# Reshaping a nanobody against a Sphingobacterium phage-associated protein

The target is a phage-associated protein from Sphingobacterium, or possibly one domain of it: MKFDIFEYFIFKSLIHLQTNGKDNDLSILKCVKLCFFFSTVEDEEGDSLLETFNDIYAMPLGHVEASIYSAMKNDNYRFFSFDRVKTSLKVDRLSFDNFDQEIKIIVDRKFQILLTKNPNLLFMSAYDLVELSHQWFSWRYFYSEAKKNSLLKMKIPTEVVKTENKIYLF

The starting binder is a 118-residue nanobody: QVQLQESGGGLVQAGGSLRLSCAASGYTDSLYEMGWYRQAPGKEREFVAAIFRNGGTDYADSVKGRFTISRDNAKNTVYLQMNSLKPEDTAVYYCAAVLLYEIDPYYWGQGTQVTVSS

Predicted starting complex, target first:
């Protein structure tokens, strides 16, 4: 479920860039940053995707969902591959006909909420997305704790991300 | 790839000073952070200091007020000025770099030995 939600979100993101005349700059880093912000948006009932995207670490370049990132490194997605520059299609024809319709509904709803929070989020550079993520208490506190304990990263408790003040623009 | 070359290590008496240098070469336009870690024999590597692309700095509590990190952008070189050295500062000092295009972004130099005698 997590990986299908993420891949459909990447599809929505690529279409959004294309529709707005933007180049495909969805690098590994940018995709991981966008995944974090997407996972945190709350619907009208207060529900986010953080119970699904619950493997989040504080790393030097912001929040990283480790299983999402690991699957990128191992080329384990169905439709897309990811490199330092962009997201590429690895199939001849892209089809989501076999995806669970609930996944499409969830992603479409959360994607719209994300765009409402910041209409320009997908157009920001990876550098700007990293700097935005560094404003979050969850990153600042847990990355500081990692350094104090001589660690290169630290897992962030899901409840901290769920309850903190959420920041989608500077 | 970025390549990191440390220099400036050596033997010094307690209370003395050393200045470490780390020159970055190769793919340096993506540098986000440069910094220093150290590892004493039988101990885990520990954070010492970092300087970020925006000029901000960070220090381990054990070195605040004694060590100063700085940068020469023209040379892509980072310096660690180490003053009031103590025997506890004895370690191999590693330069580290964080690059904007990698999630696991640390690149490491080979290290330079600093030995502080009592």
């Amino acid at each position: 479920m997590k990986f299908d939600i993420f891949e459909y979100f990447i599809f929505k993101s690529l279409i959004h860039l294309q529709t707005n005349g933007k180049d495909n700059d969805l690098s590994i880093l940018k995709c991981v940053k966008l995944c974090f912000f997407f996972s945190t948006v709350e619907d009208e009932e207060g529900d986010s995707l953080l119970e699904t995207f619950n493997d989040i670490y504080a790393m030097p370049l912001g929040h990283v969902e480790a299983s999402i990132y690991s699957a990128m490194k191992n080329d384990n997605y169905r439709f897309f591959s990811f490199d330092r520059v962009k997201t590429s299609l690895k199939v001849d024809r892209l089809s989501f006909d076999n995806f669970d319709q609930e996944i499409k509904i969830i992603v479409d709803r959360k994607f719209q909420i994300l765009l409402t929070k910041n209409p320009n989020l997908l157009f920001m550079s990876a550098y700007d997305l990293v700097e935005l993520s560094h404003q979050w208490f969850s990153w600042r506190y847990f990355y500081s704790e990692a350094k104090k304990n001589s660690l290169l990263k630290m897992k962030i408790p899901t409840e901290v991300v769920k309850t903190e003040n959420k920041i989608y623009l500077f | 790839q970025v390549q990191l070359q440390e220099s400036g290590g050596g033997l010094v008496q307690a209370g003395g000073s050393l200045r470490l240098s780390c020159a970055a070469s190769g793919y340096t336009d993506s540098l986000y952070e440069m910094g220093w870690y150290r590892q004493a024999p039988g101990k885990e590597r520990e954070f010492v200091a970092a300087i970020f692309r925006n000029g901000g700095t960070d220090y381990a509590d054990s070195v605040k007020g004694r060590f100063t990190i700085s940068r020469d952008n023209a040379k892509n070189t980072v310096y660690l000025q180490m003053n009031s050295l103590k025997p506890e500062d004895t370690a191999v000092y590693y330069c580290a770099a964080v690059l904007l295009y990698e999630i696991d972004p640390y690149y490491w130099g080979q290290g330079t030995q600093v030995t502080v005698s009592s």

The site combines a largely hydrophobic patch (the target's Leu29, Pro60, Leu61, Tyr127 and Val130) with polar side chains, including Tyr69, Lys73, Glu131, His134, Tyr143 and Lys147. The nanobody meets it with all three CDR loops and part of its framework. Residues are numbered sequentially along each chain, without an antibody numbering scheme.

Every structure here is computed, and every effect comes from comparing predicted interfaces, with nothing measured. Each variant is built from and judged against the incumbent, the best design up to that point.

## Polar contacts around the CDR loops

The first variant has aspartate in place of the binder's Asn54, a CDR2 residue that only grazes the target's Tyr127 and Glu131. On this prediction, the swap would make binding weaker. The complex cannot be modelled reliably, so the new contacts are unknown, though a negative charge near Glu131 is a plausible liability.

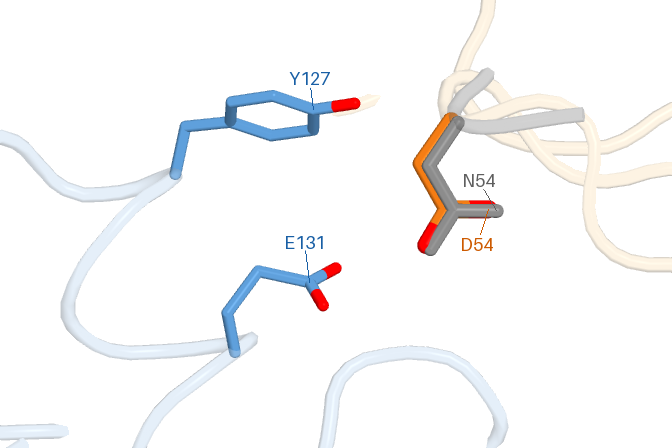
Aspartate in place of Asn54 near Tyr127 and Glu131, with the old side chain gray, the new one orange and target residues blue. Dashes in these pictures mark polar contacts in a single prediction; the text counts only contacts that most of the models share.

Next comes aspartate in place of Tyr106 in CDR3. The tyrosine lies against the target's Pro60 and Leu152 and hydrogen-bonds to Tyr143. With this swap, the binder is expected to bind much worse. Again no dependable structure emerges, but aspartate may be too short to reach those partners.

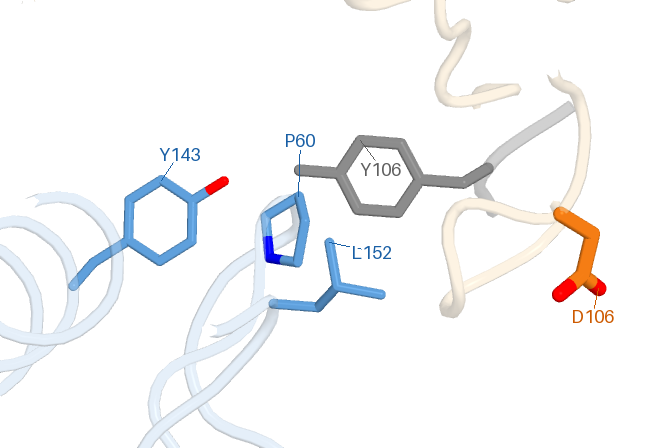
Aspartate in place of Tyr106, with the target's Pro60, Tyr143 and Leu152.

One variant pairs glutamine in place of Tyr32 with phenylalanine in place of Asp104. In CDR1, Tyr32 contacts the target's Leu61, Tyr127 and Val130, and both packs against and hydrogen-bonds to Glu131 and His134. In CDR3, Asp104 rests on and hydrogen-bonds to the target's Tyr69 and forms a salt bridge with Lys73. Predicted binding goes down sharply. The binder's placement is uncertain, and either swap could be responsible.

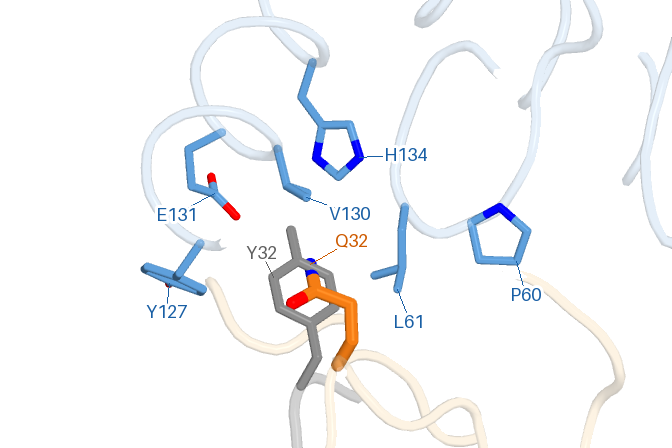
Glutamine in place of Tyr32, with the target's Leu61, Tyr127, Glu131 and His134.

## CDR3 and Tyr32 of CDR1

Now consider threonine in place of Pro105, a CDR3 residue that sits against the target's Pro60. Once this swap is made, the modelled interaction is greatly strengthened, and the variant becomes the incumbent. Thr105 has no consistent target contact, although the framework's Tyr37 gains a hydrogen bond to the target's Lys147. The contacts hardly explain so large a gain. Removing proline's backbone constraint may let the loop settle more comfortably.

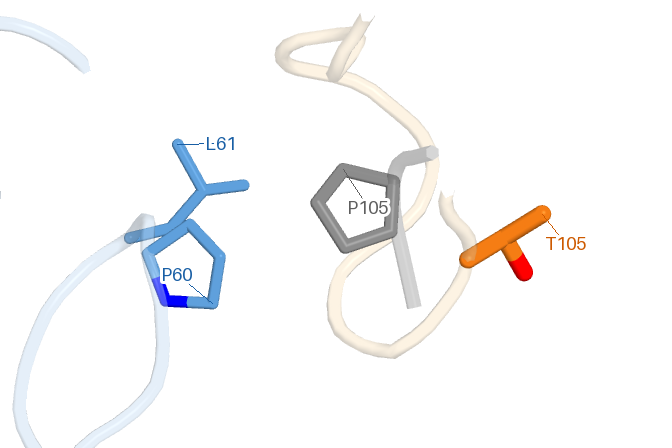
Threonine in place of Pro105, with the target's Pro60 and Leu61.

With Thr105 carried forward, the next swap is valine in place of Asp104, the partner of the target's Tyr69 and Lys73. This variant is predicted to bind far more loosely. Valine packs against Met59 and Tyr69 but can form neither the hydrogen bond nor the salt bridge. Nonpolar contact appears to be a poor substitute for them.

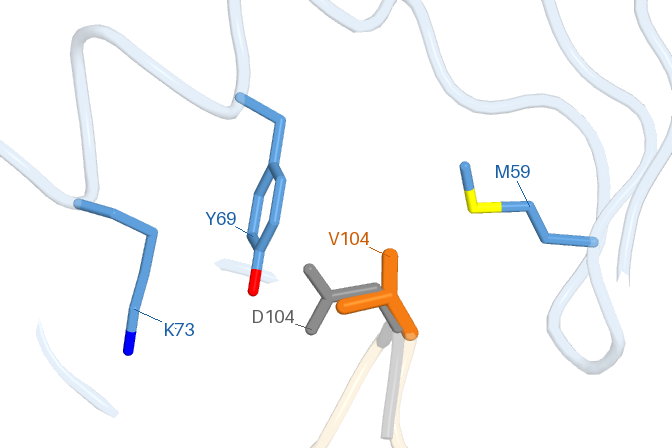
Valine in place of Asp104, with the target's Met59, Tyr69 and Lys73.

Another variant has arginine in place of Tyr32, whose ring contacts the target's Leu61, Tyr127, Val130 and His134, with hydrogen bonds to Glu131 and His134. On this prediction, arginine would make binding much weaker. It forms a salt bridge with Glu131 and keeps the Leu61 contact and His134 hydrogen bond, but the rest of the ring's packing disappears. The new charge pair apparently cannot repay that loss.

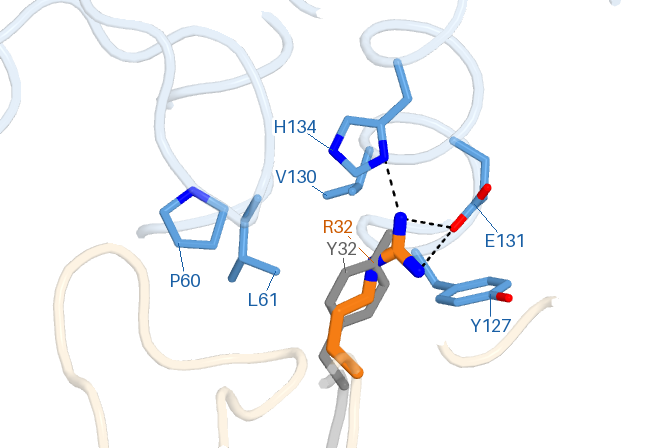
Arginine in place of Tyr32, with the target's Leu61, Tyr127, Val130, Glu131 and His134.

Two CDR3 swaps come together: phenylalanine in place of Leu99, which only brushes the target's Leu61, and glutamate in place of Asp104, which holds Tyr69 and Lys73. If both are made, the binder is expected to bind worse. Phe99 remains peripheral. Glu104 packs against Met59 and Tyr69 and forms salt bridges with Lys73 and Lys153, but the hydrogen bond to Tyr69 is lost, as is the one from the binder's Tyr37 to Lys147. Aspartate's shorter reach may fit better, though Phe99 could also be at fault.

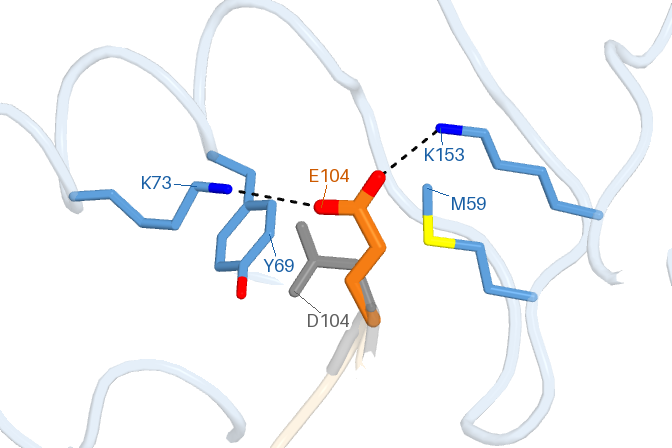
Glutamate in place of Asp104, with the target's Met59, Tyr69, Lys73 and Lys153.

## The target's Glu131 helix and Leu61 loop

In the incumbent, the binder's Asn54 hydrogen-bonds to the target's Glu131. With tryptophan in place of Asn54, computed binding goes down. The ring lies against Glu131 without reproducing that bond. Together with the aspartate result, this suggests a preference for a small, neutral hydrogen-bond donor.

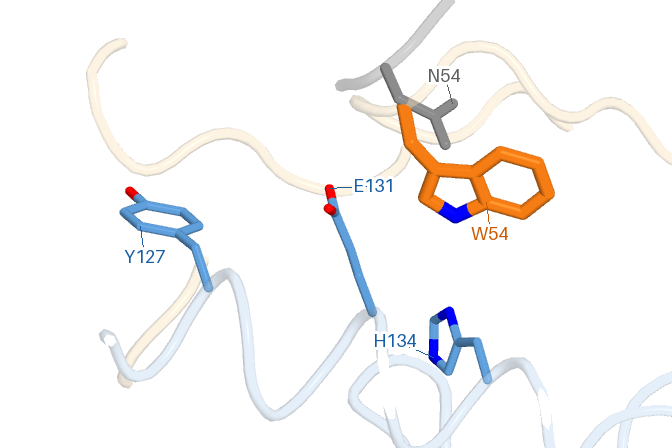
Tryptophan in place of Asn54, with the target's Tyr127, Glu131 and His134.

Next is proline in place of Val98, which touches the target's Pro60 and Leu61 from the start of CDR3. Once proline is introduced, the predicted interaction is severely undermined. Pro98 retains only Pro60, and the binder's Tyr32 and Asn54 both lose their hydrogen bonds to Glu131. New contacts form with the target's Tyr143, so proline may be shifting how the whole binder sits.

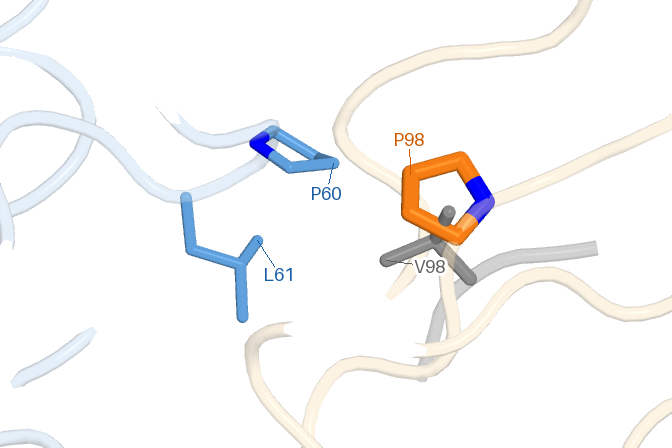
Proline in place of Val98, with the target's Pro60 and Leu61.

A further variant combines threonine in place of Tyr32 with isoleucine in place of Asn54. Both original residues hydrogen-bond to the target's Glu131, and the tyrosine also spans Leu61, Tyr127, Val130 and His134. This binder is modelled as binding more loosely. Thr32 reaches only Leu61, while Ile54 merely rests against Glu131. Lost hydrogen bonds and packing are likely causes, but the swaps cannot be weighed separately.

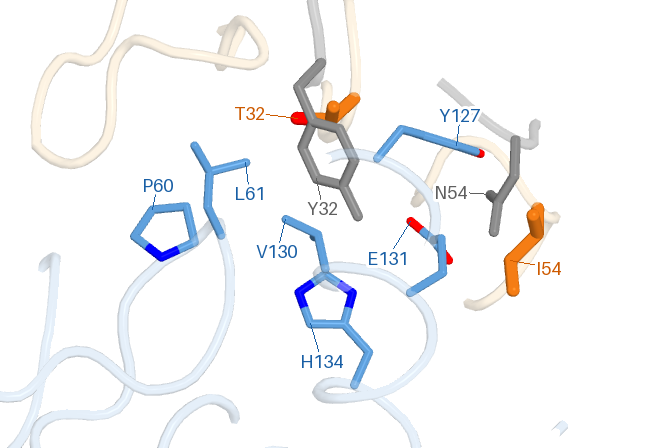
Threonine in place of Tyr32 and isoleucine in place of Asn54, with the target's Leu61, Tyr127, Glu131 and His134.

The following variant has phenylalanine in place of both Tyr32, the partner of the target's Glu131 and His134, and Asp104, the partner of Tyr69 and Lys73. On this prediction, the pair would make binding far weaker. Phe32 preserves the ring's packing, and Phe104 spreads over Met59, Val64, Ala66, Tyr69 and Lys153, yet both positions lose their polar bonds. Given the valine result, losing Asp104 might be enough, so the worth of Tyr32's hydroxyl remains unsettled.

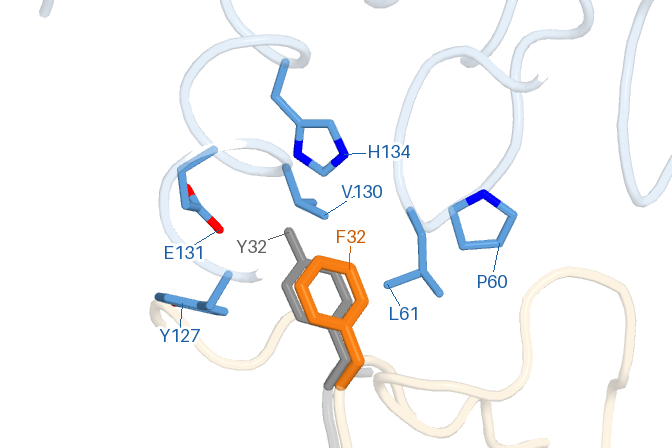
Phenylalanine in place of Tyr32, with the target's Leu61, Tyr127, Val130, Glu131 and His134.

Then comes aspartate in place of Leu100, a CDR3 residue nestled against the target's Leu29 and Tyr127. With this swap, the binder is predicted to bind worse. Asp100 makes only glancing contact with Leu29 and Leu61. It probably gives up useful packing while placing a charge in greasy surroundings.

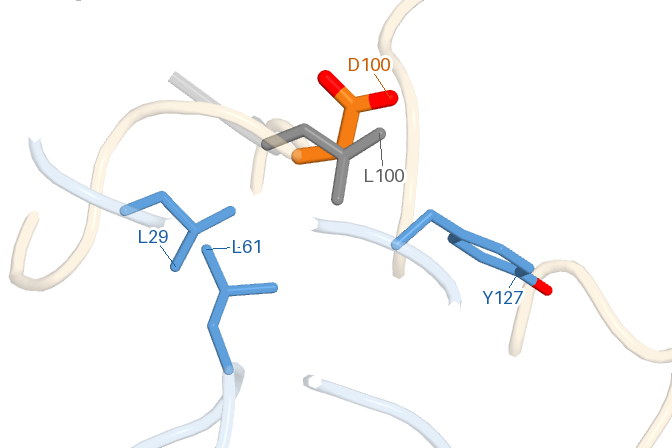
Aspartate in place of Leu100, with the target's Leu29, Leu61 and Tyr127.

## The target's Tyr143 edge and Leu29 patch

Now take arginine in place of Tyr106, which contacts the target's Pro60 and Leu152 and hydrogen-bonds to Tyr143. Predicted binding goes up, and this variant becomes the incumbent. Arg106 gives up Pro60 but keeps the other partners. Nearby, the binder's Glu33 gains a hydrogen bond to Tyr143, while Asp58 takes over from Glu33 and Tyr37 in holding the target's Lys147. Arginine's long stem and hydrogen-bonding tip seem suited to this edge, though the gain may partly reflect these rearrangements.

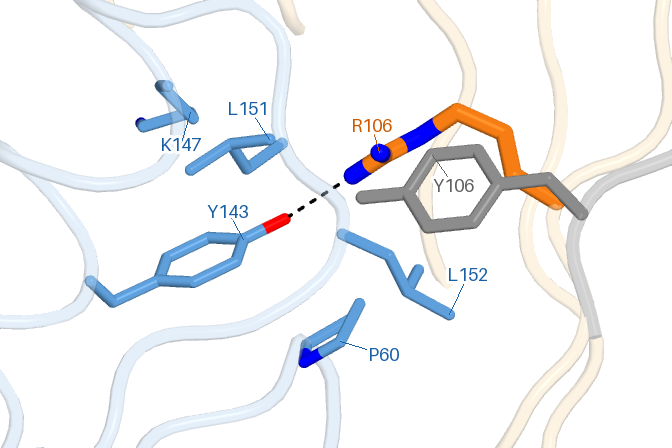
Arginine in place of Tyr106, with the target's Pro60, Tyr143, Lys147 and Leu152.

With Thr105 and Arg106 retained, a variant joins arginine in place of Tyr32 with phenylalanine in place of Leu100. Both original residues touch the target's Tyr127, with Tyr32 extending to Glu131 and His134 and Leu100 to Leu29. Once these swaps are made, the computed interaction is badly undermined. Phe100 adds contact with Ala126, while Arg32 again forms a salt bridge with Glu131 and sheds most of the ring's packing. Its earlier result alone makes Arg32 the likelier cause.

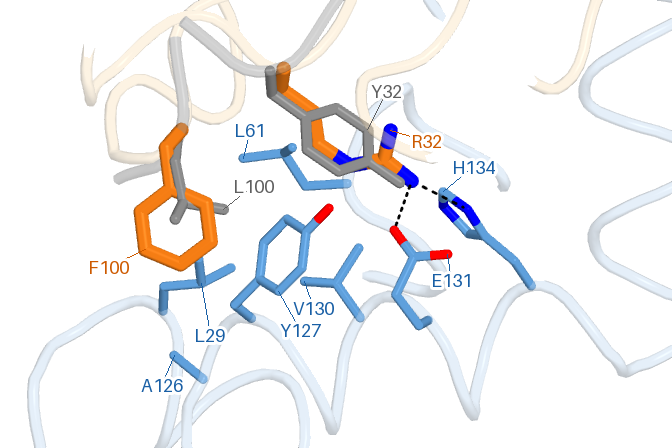
Arginine in place of Tyr32 and phenylalanine in place of Leu100, with the target's Leu29, Ala126, Tyr127 and Glu131.

Another pairing has lysine in place of Arg53, which leans on the target's Tyr127 from CDR2, and phenylalanine in place of Leu100, which contacts Leu29 and Tyr127. This variant is predicted to bind more tightly and becomes the incumbent. Lys53 scarcely reaches Tyr127, whereas Phe100 covers Leu29, Leu61, Ala126, Tyr127 and Val130. The binder's Glu33 also regains its salt bridge with Lys147. Fuller hydrophobic packing is a plausible explanation, but neither swap is tested alone.

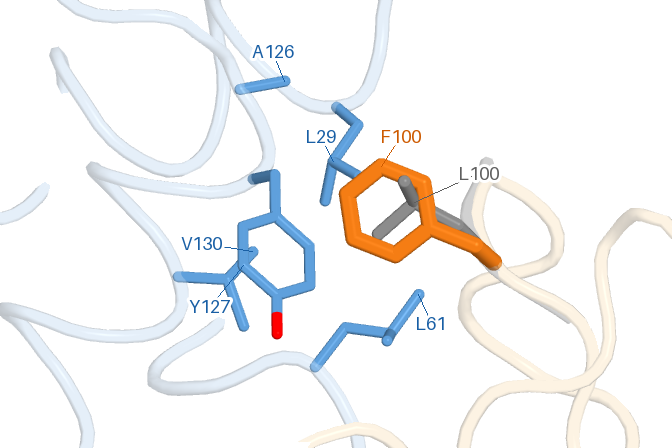
Phenylalanine in place of Leu100, with the target's Leu29, Leu61, Ala126, Tyr127 and Val130.

Building on that design, a variant has aspartate in place of Arg106, which now hydrogen-bonds to the target's Tyr143 and the backbone of Leu151 while lying along Leu152. On this prediction, the swap would make binding much weaker. Asp106 loses those bonds and only skims Leu152. As when it replaces tyrosine here, aspartate seems too short, and it cannot donate a hydrogen bond to a backbone carbonyl.

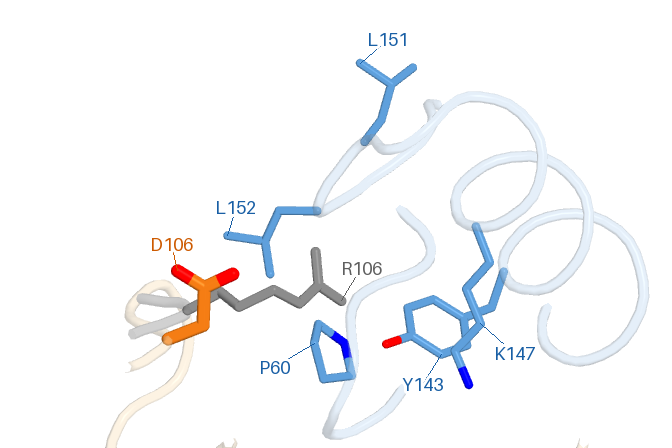
Aspartate in place of Arg106, with the target's Tyr143, Leu151 and Leu152.

## What this target wants from a binder

The best design overall carries Lys53, Phe100, Thr105 and Arg106. Its interface is modelled with confidence, and it is predicted to bind far better than the starting nanobody.

Its sequence is: QVQLQESGGGLVQAGGSLRLSCAASGYTDSLYEMGWYRQAPGKEREFVAAIFKNGGTDYADSVKGRFTISRDNAKNTVYLQMNSLKPEDTAVYYCAAVLFYEIDTRYWGQGTQVTVSS

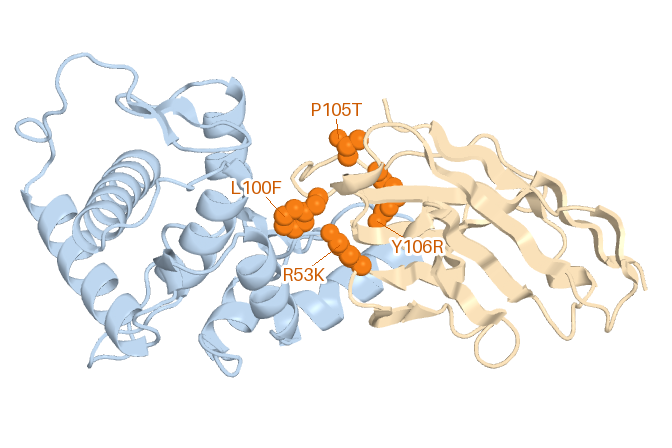
The final complex, with the target pale blue, the binder pale orange and side chains that differ from the start as orange spheres.

The predictions favor hydrophobic coverage of the target's Leu29, Leu61, Tyr127 and Val130. Tyrosine at binder position 32 supplies a ring for this patch and a hydroxyl for Glu131. Position 100 suits a large nonpolar residue, with phenylalanine favored alongside Lys53, and Val98 rests against the target's Pro60.

Around that patch, they favor well-placed polar groups on the binder: Asn54 for Glu131, Asp104 for Tyr69 and Lys73, and a long hydrogen-bonding side chain at 106, with arginine the best tried, for Tyr143 and the Leu151–Leu152 loop. The binder's Glu33 and Asp58 pair with Lys147, although neither is varied. At 105, threonine is strongly preferred to proline, possibly for reasons of loop shape.

The predictions disfavor aspartate at 54, 100 or 106, bulk at 54, proline at 98, nonpolar residues at 104, and trading Tyr32's ring for a salt bridge.